A minibinder against a SiaC family protein

The target was a SiaC family regulatory phosphoprotein domain-containing protein from Rhodospirillales, possibly a single domain of it, with this sequence: MEPIKLAGTSSHPEIDFDFDANRFFIGGYSYPENVKTFYDPVIDPLNQHLRGLSGATIEFRFAFNYFHSSTAQVLYSLFDRLDNCADAGNTVSIIWLHQADDEDMQEMGADFGDDLDHASFVTQVIEED

The starting design was a 63-residue minibinder: SKQIRRNQNRIRILEILIRRQGEFIRDLGDELTGGQIANTKQPQVDAAKYIAYLQAEIKKLRQ

A model of the two together, with the target as the first chain:
């Protein structure tokens, strides 16, 4: 499947989906005017790809600075699908990146991760250059 | 139970988003004030409606 790369804007996140490598990234600011219009074109191919995997190793990184509650709904569903992927015989690692001084983002990540039964989850401070 | 814990986690996320919505709108208003913004209450009304929506979602999760 062809990789999906979208540059981030002040309201739309950066997307970097490398299906061949099973490395995925979403980060930045997420409050698109229409959440489905933005997310469906990147999430639908991702879900199709995940359903076909067995015995794979998947790494999913999140690095939000801010997101709207409509994005939180996307994340609940995505975390559930990643957990189902792990339950299906894959090694799924989720890394929730946050700024060192952003305790709120760290806590929200931990709350998403607490729902997981099969995928691994860690929070990690973003290293600034 | 697991469902109660999931609801508590989702409530915490919504509570954080409520607080950050107020901070985000205040910070945006400060930047526009530096460039002369129109005297309008529309951003405050929109934020109040959003916060009320989030509080209603929290109430559902506590049921």
């Amino acid at each position: 499947m062809e990789p999906i790369k979208l540059a981030g804007t002040s309201s739309h996140p950066e997307i970097d989906f490398d299906f061949d490598a099973n490395r995925f990234f979403i980060g930045g600011y997420s409050y698109p005017e229409n959440v489905k219009t933005f997310y469906d074109p990147v999430i639908d191919p991702l879900n199709q790809h995940l359903r076909g995997l067995s015995g794979a190793t998947i790494e999913f990184r999140f690095a939000f600075n801010y997101f709207h509650s409509s994005t939180a709904q996307v994340l609940y569903s995505l975390f559930d699908r990643l957990d189902n992927c792990a339950d299906a015989g894959n090694t799924v690692s989720i890394i929730w990146l946050h700024q060192a001084d952003d305790e709120d983002m760290q806590e929200m990540g931990a709350d998403f991760g607490d729902d997981l039964d099969h995928a691994s989850f860690v929070t990690q401070v973003i290293e600034e250059d | 139970s697991k469902q109660i814990r999931r609801n508590q986690n989702r409530i915490r996320i919504l509570e954080i988003l409520i607080r950050r919505q107020g901070e985000f709108i205040r910070d945006l208003g400060d930047e526009l004030t530096g460039g002369q913004i129109a005297n309008t209450k529309q951003p405050q009304v929109d934020a109040a409606k959003y916060i009320a929506y989030l509080q209603a979602e929290i109430k559902k999760l506590r049921q």

The site combined an acidic stretch of the target (D102, D104, E107, D111, D114, D115, D117), a largely hydrophobic patch (F67, Y76, M108, F112), and a loop running from N65 through H68 into a helix at S69. The binder's first helix laid I13, I16 and L17 over the patch and met the acids with K2, R5, R6, R12, R19 and R20. From its second helix, Y50 reached target H68 and S69.

All structures here were computed, so every effect on binding is a prediction rather than a measurement. Each trial was built on and compared with the best design so far, called the baseline.

Trial 1. The model output for R10K indicated improved binding to the target. Arginine and lysine both rested against target Y76 from this first-helix position. Lysine keeps the positive charge with a smaller end group, but the unchanged contact did not explain the gain. R10K was carried forward into the baseline.

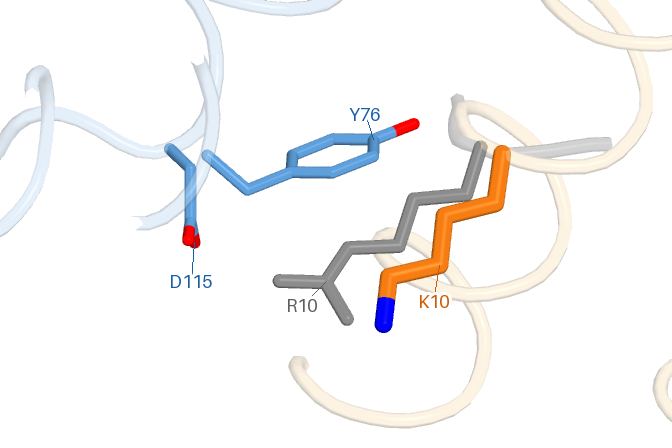
R10K near target Y76 and D115, with the old side chain in gray, the new one in orange and target residues in blue. Only one of the repeated predictions is pictured each time, with dashes for its possible hydrogen bonds; the description keeps to bonds found in a majority of the models.

Trial 2. After N9Q/L17A/F24L, the interface was predicted to be far less stable. In the baseline, binder N9 lay against target D111 and hydrogen-bonded to D114, binder L17 nestled among target F67, S69 and M108, and binder F24 met target Y31 and Y66. The variant could not be placed reliably on the target. Shrinking two hydrophobic side chains on the first helix may have cost packing, though no single mutation could be blamed. The baseline stood.

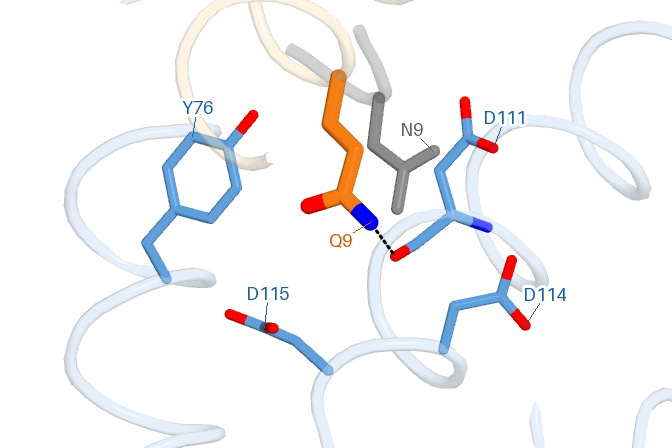
N9Q with target Y76, D111, D114 and D115.

Trial 3. For R12Y/I13L/L14Q, computed binding was much lower. Along the first helix, R12 had formed a salt bridge with target D111, I13 had sat against target Y76, M108, D111 and F112, and L14 had only grazed target S69. No trustworthy arrangement of the new complex emerged. The lost charge at 12 or the altered branching at 13 could have been responsible, but the effects were not separated. The set was dropped.

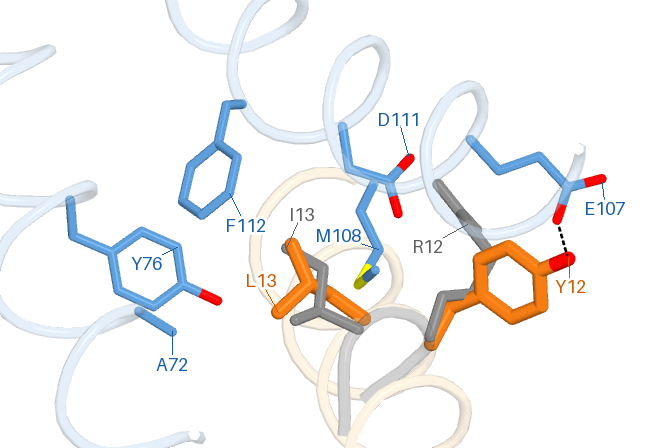
I13L and R12Y among target A72, Y76, E107, M108, D111 and F112.

Trial 4. The modelled grip of the Y50R variant on the target loosened. On the second helix, the tyrosine had leaned on target H68 and hydrogen-bonded to the backbone of target S69. Arginine kept the H68 contact without that bond, which may account for the decline. The baseline kept its tyrosine.

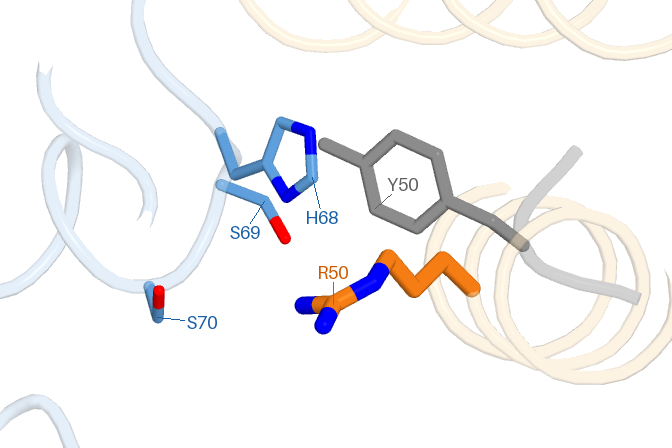
Y50R beside target H68, S69 and S70.

Trial 5. Modelling of N39F pointed to impaired binding. Binder N39, on the second helix, had made no persistent contact with the target, and the variant's position on the target was uncertain. The contacts therefore offered no explanation, and the baseline was unchanged.

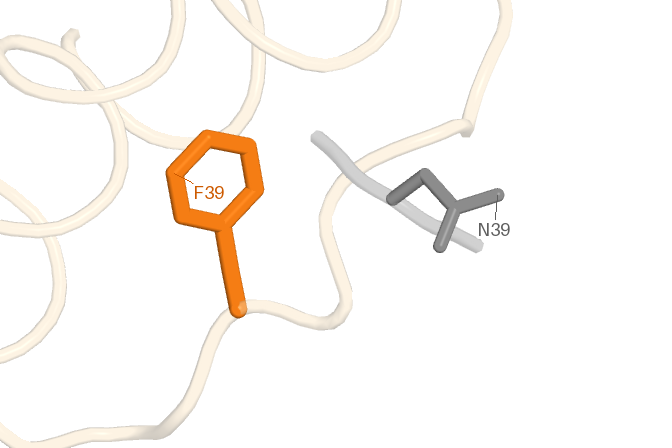
N39F with the variant laid onto the earlier design's pose, where no target residue is near enough to be drawn.

Trial 6. The computed interface after K10I was far less stable. Binder K10 had lain against target Y76, whereas the isoleucine variant had no dependable binding geometry. A short, branched, uncharged side chain may be a poor substitute for a long, flexible cation next to an aromatic ring on an acidic surface. Lysine stayed.

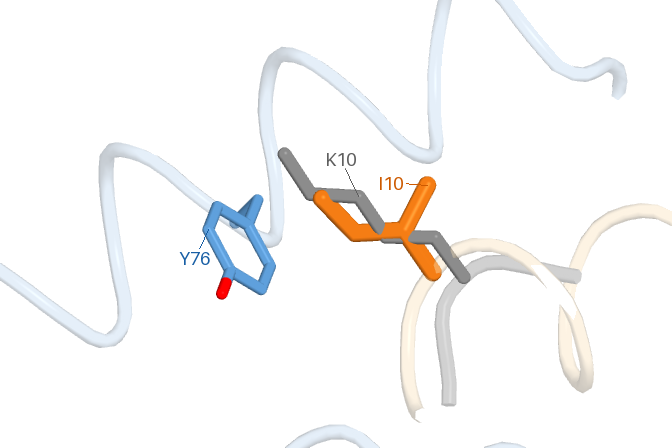
K10I next to target Y76.

Trial 7. For R19E/R20A/Y50F, predicted binding was much lower. Binder R19 had paired with target D104, while binder R20 had formed salt bridges with target D102 and D104 and a hydrogen bond to the N65 backbone. The mutations reversed one charge, removed the other and took the hydroxyl from binder Y50, which had bonded to the target's S69 backbone. Repulsion between binder E19 and the target's acids was a reasonable suspect, but the variant could not be positioned with confidence and the changes came together. None was kept.

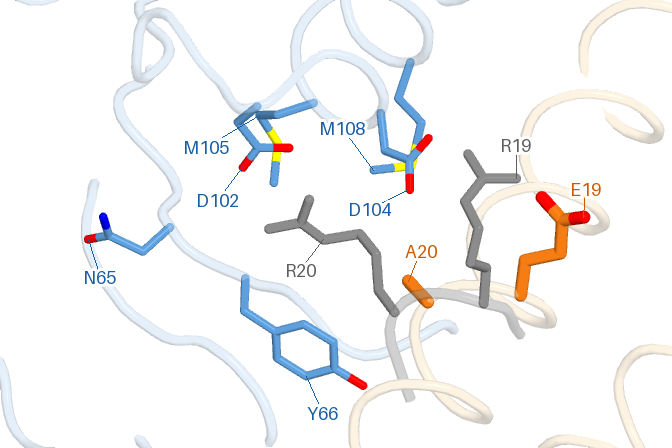
R20A and R19E with target N65, Y66, D102, D104, M105 and M108.

Trial 8. The grip of the Y50H variant was predicted to loosen. Like tyrosine, histidine lay against target H68, and it hydrogen-bonded to both H68 and S69. Hydrogen bonding from this position was thus apparently not enough, and tyrosine's size or its particular bond to the backbone may have mattered. The baseline held.

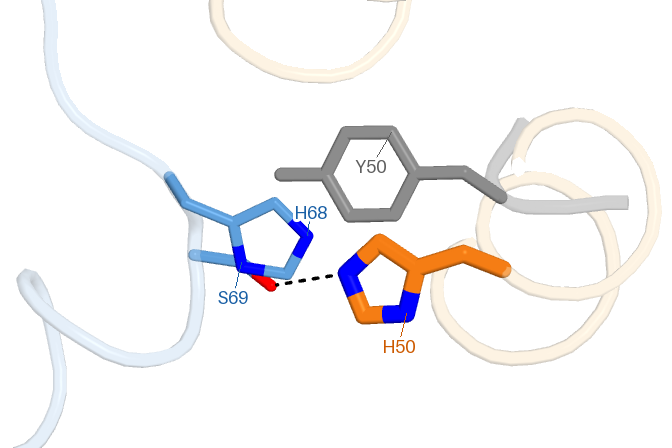
Y50H beside target H68 and S69.

Trial 9. The model output for R20S showed essentially unaltered binding. Serine gave up the arginine's bonds to target N65, D102 and D104 and only brushed Y66 and D104. Elsewhere, binder R6 switched its salt bridge from target D115 to D80, binder N9 gained a hydrogen bond to target D115, and binder R19 gained a salt bridge to target E107. These shifts may have compensated, and the result suggested that losing R20 was not by itself the cause in trial 7. R20S was not adopted.

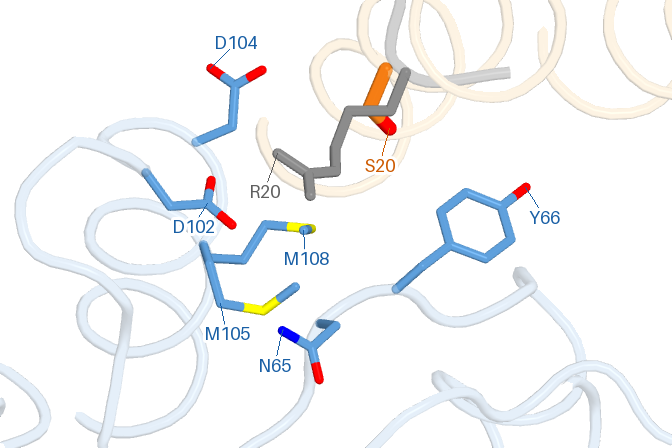
R20S with target N65, Y66, D102, D104, M105 and M108.

Trial 10. After N9W, the modelled interface was far less stable. The binder's small asparagine had fitted against target D111 and hydrogen-bonded to D114. With tryptophan, no convincing placement was found, perhaps because a bulky, mostly nonpolar ring suits this cluster of carboxylates poorly. Asparagine remained.

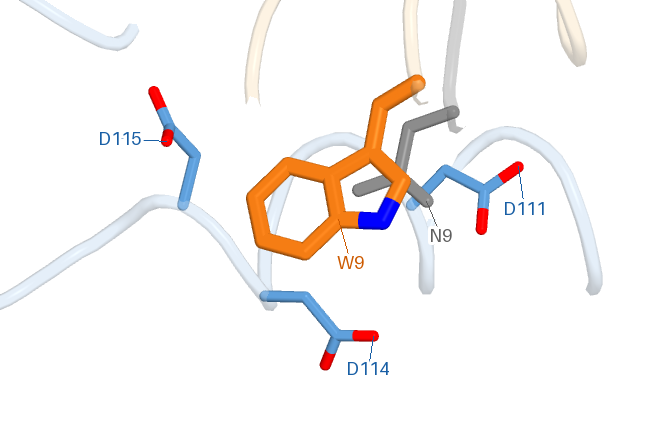
N9W facing target D111, D114 and D115.

Trial 11. For N39F/P43N/Y50R, predicted binding was much higher. Binder positions 39 and 43 had lacked stable contacts, but F39 now lay against target P32, E33 and H68. Binder N43 met target H68 and hydrogen-bonded with S69 and S70, involving backbone atoms on both sides. Position 50 left target H68 and S69, its arginine resting on Q73. On the first helix, Q21 traded target Y66 for H68 and the S69 backbone, and N9 gained a bond to target D115. Binder R6 lost its salt bridge to target D115, and binder R20 its bond to target N65. Since N39F and Y50R had each been unfavorable alone, P43N was the likely enabling change: asparagine supplies a backbone NH and a side-chain amide, both absent from proline. It was not tested alone, however, so the gain belonged to the combination. All three mutations entered the baseline.

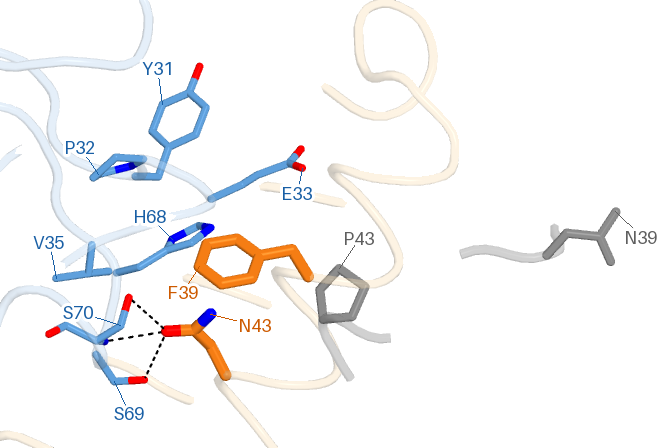
N39F and P43N with target Y31, P32, E33, V35, H68, S69 and S70, the old binder laid onto the new pose.

Trial 12. The computed grip of the Q36V variant neither tightened nor loosened. On the second helix, Q36 had hydrogen-bonded through its backbone to target E33. Valine instead touched target Y31, and binder R20 regained its bond to the target's N65 backbone. Trading a polar contact for a nonpolar one seemed to come out even, and glutamine was retained.

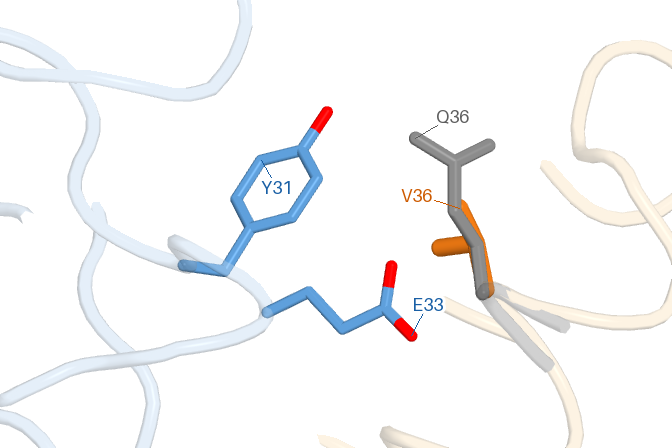
Q36V near target Y31 and E33.

Trial 13. Modelling of I16P indicated about the same binding. The isoleucine had contacted target D104, E107 and M108, and proline kept D104 and M108. Binder R12 took over from binder N9 in packing against target D111, and binder K10 gained a backbone hydrogen bond to target Y76. Proline usually strains a helix, so this apparent tolerance deserved caution. The baseline kept isoleucine.

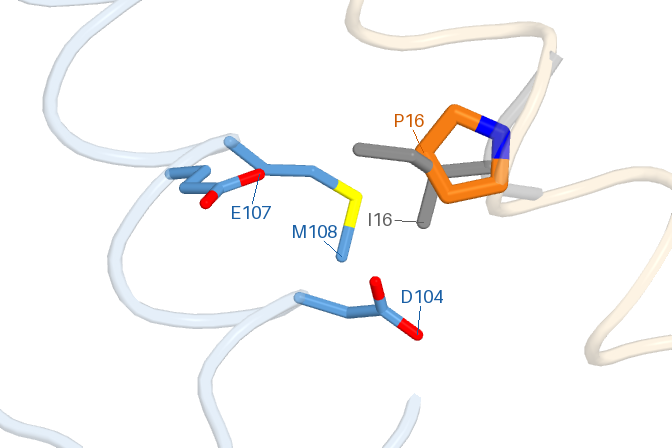
I16P against target D104, E107 and M108.

Trial 14. The interface after R6K was predicted to be about as stable as before. Near the start of the first helix, either side chain lay against target D115, suggesting that the two long, basic residues were interchangeable there. The mutation was not carried forward.

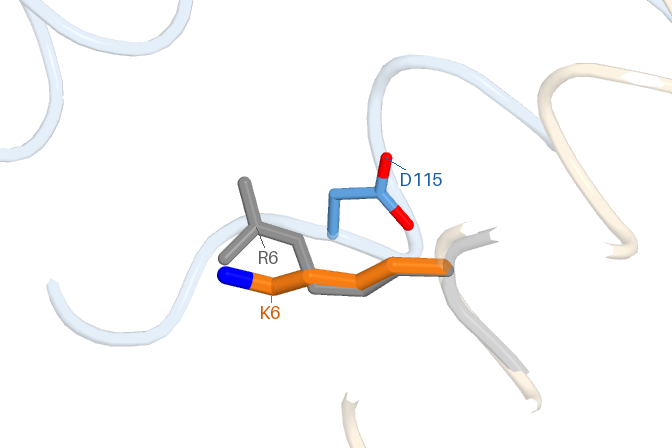
R6K beside target D115.

Trial 15. For the reversion F39N, computed binding was steady. Asparagine gave up the ring's contacts with target P32 and H68, but stayed against E33 and hydrogen-bonded to its backbone. Binder R6 gained a salt bridge to target D117, binder R20 bonded to the target's N65 backbone, and binder F24 lost touch with target H68. The phenylalanine thus appeared unnecessary for maintaining the gain of trial 11, which strengthened the case for N43, possibly together with R50. The baseline still kept F39.

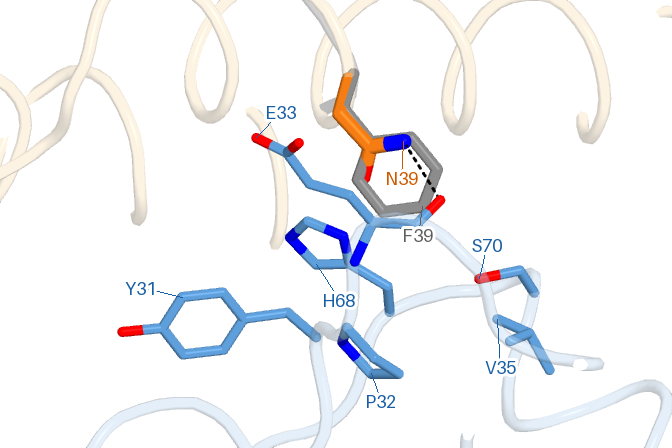
F39N with target Y31, P32, E33, V35, H68 and S70.

Trial 16. The modelled grip of the K10R variant neither tightened nor loosened. Arginine kept the contact with target Y76 and added a salt bridge to target D115, with no net benefit. Lysine's advantage in trial 1 may therefore have depended on the earlier interface. K10 stayed.

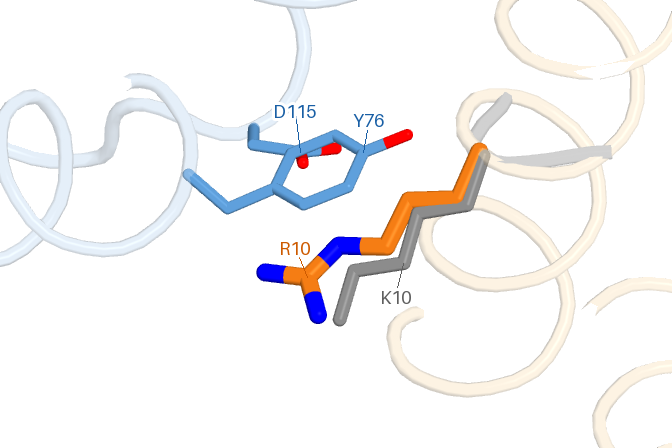
K10R near target Y76 and D115.

The best design overall came from trial 11 and carried R10K/N39F/P43N/Y50R. It was predicted to bind far better than the start, and its interface was modelled with confidence.

Its sequence was: SKQIRRNQNKIRILEILIRRQGEFIRDLGDELTGGQIAFTKQNQVDAAKRIAYLQAEIKKLRQ

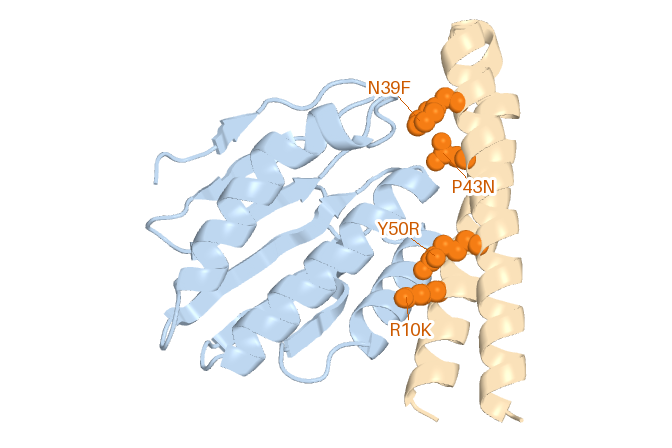
The whole final complex, with the target in pale blue, the binder in pale orange and the side chains that differ from the start as orange spheres.

Taken together, the predictions favored a first helix with a hydrophobic center and basic surroundings. Binder I13 and L17 covered the patch around target M108, and binder F24 met target Y31, Y66 and H68. Binder K2, R5, R12 and R19 paired with target D117, D114, D111 and D104, respectively. Support for these residues came from contacts and, for some, from combined mutations, so their individual weights remained unknown. Single mutations favored the small, polar asparagine over tryptophan at binder position 9, and lysine or arginine over isoleucine at 10. Binder positions 6, 16, 20 and 36 each tolerated the one substitution tried there alone.

On the second helix, the predictions favored hydrogen bonding to target S69 and S70 from an asparagine at 43, in the company of R50. In that setting binder position 39 accepted phenylalanine or asparagine. With proline at 43, they preferred asparagine at 39, and tyrosine over arginine or histidine at 50. They argued most strongly against a bulky ring at 9, a branched hydrophobe at 10, and sets of mutations that trimmed or reshaped the binder's hydrophobic contacts or stripped positive charge facing the target's acids.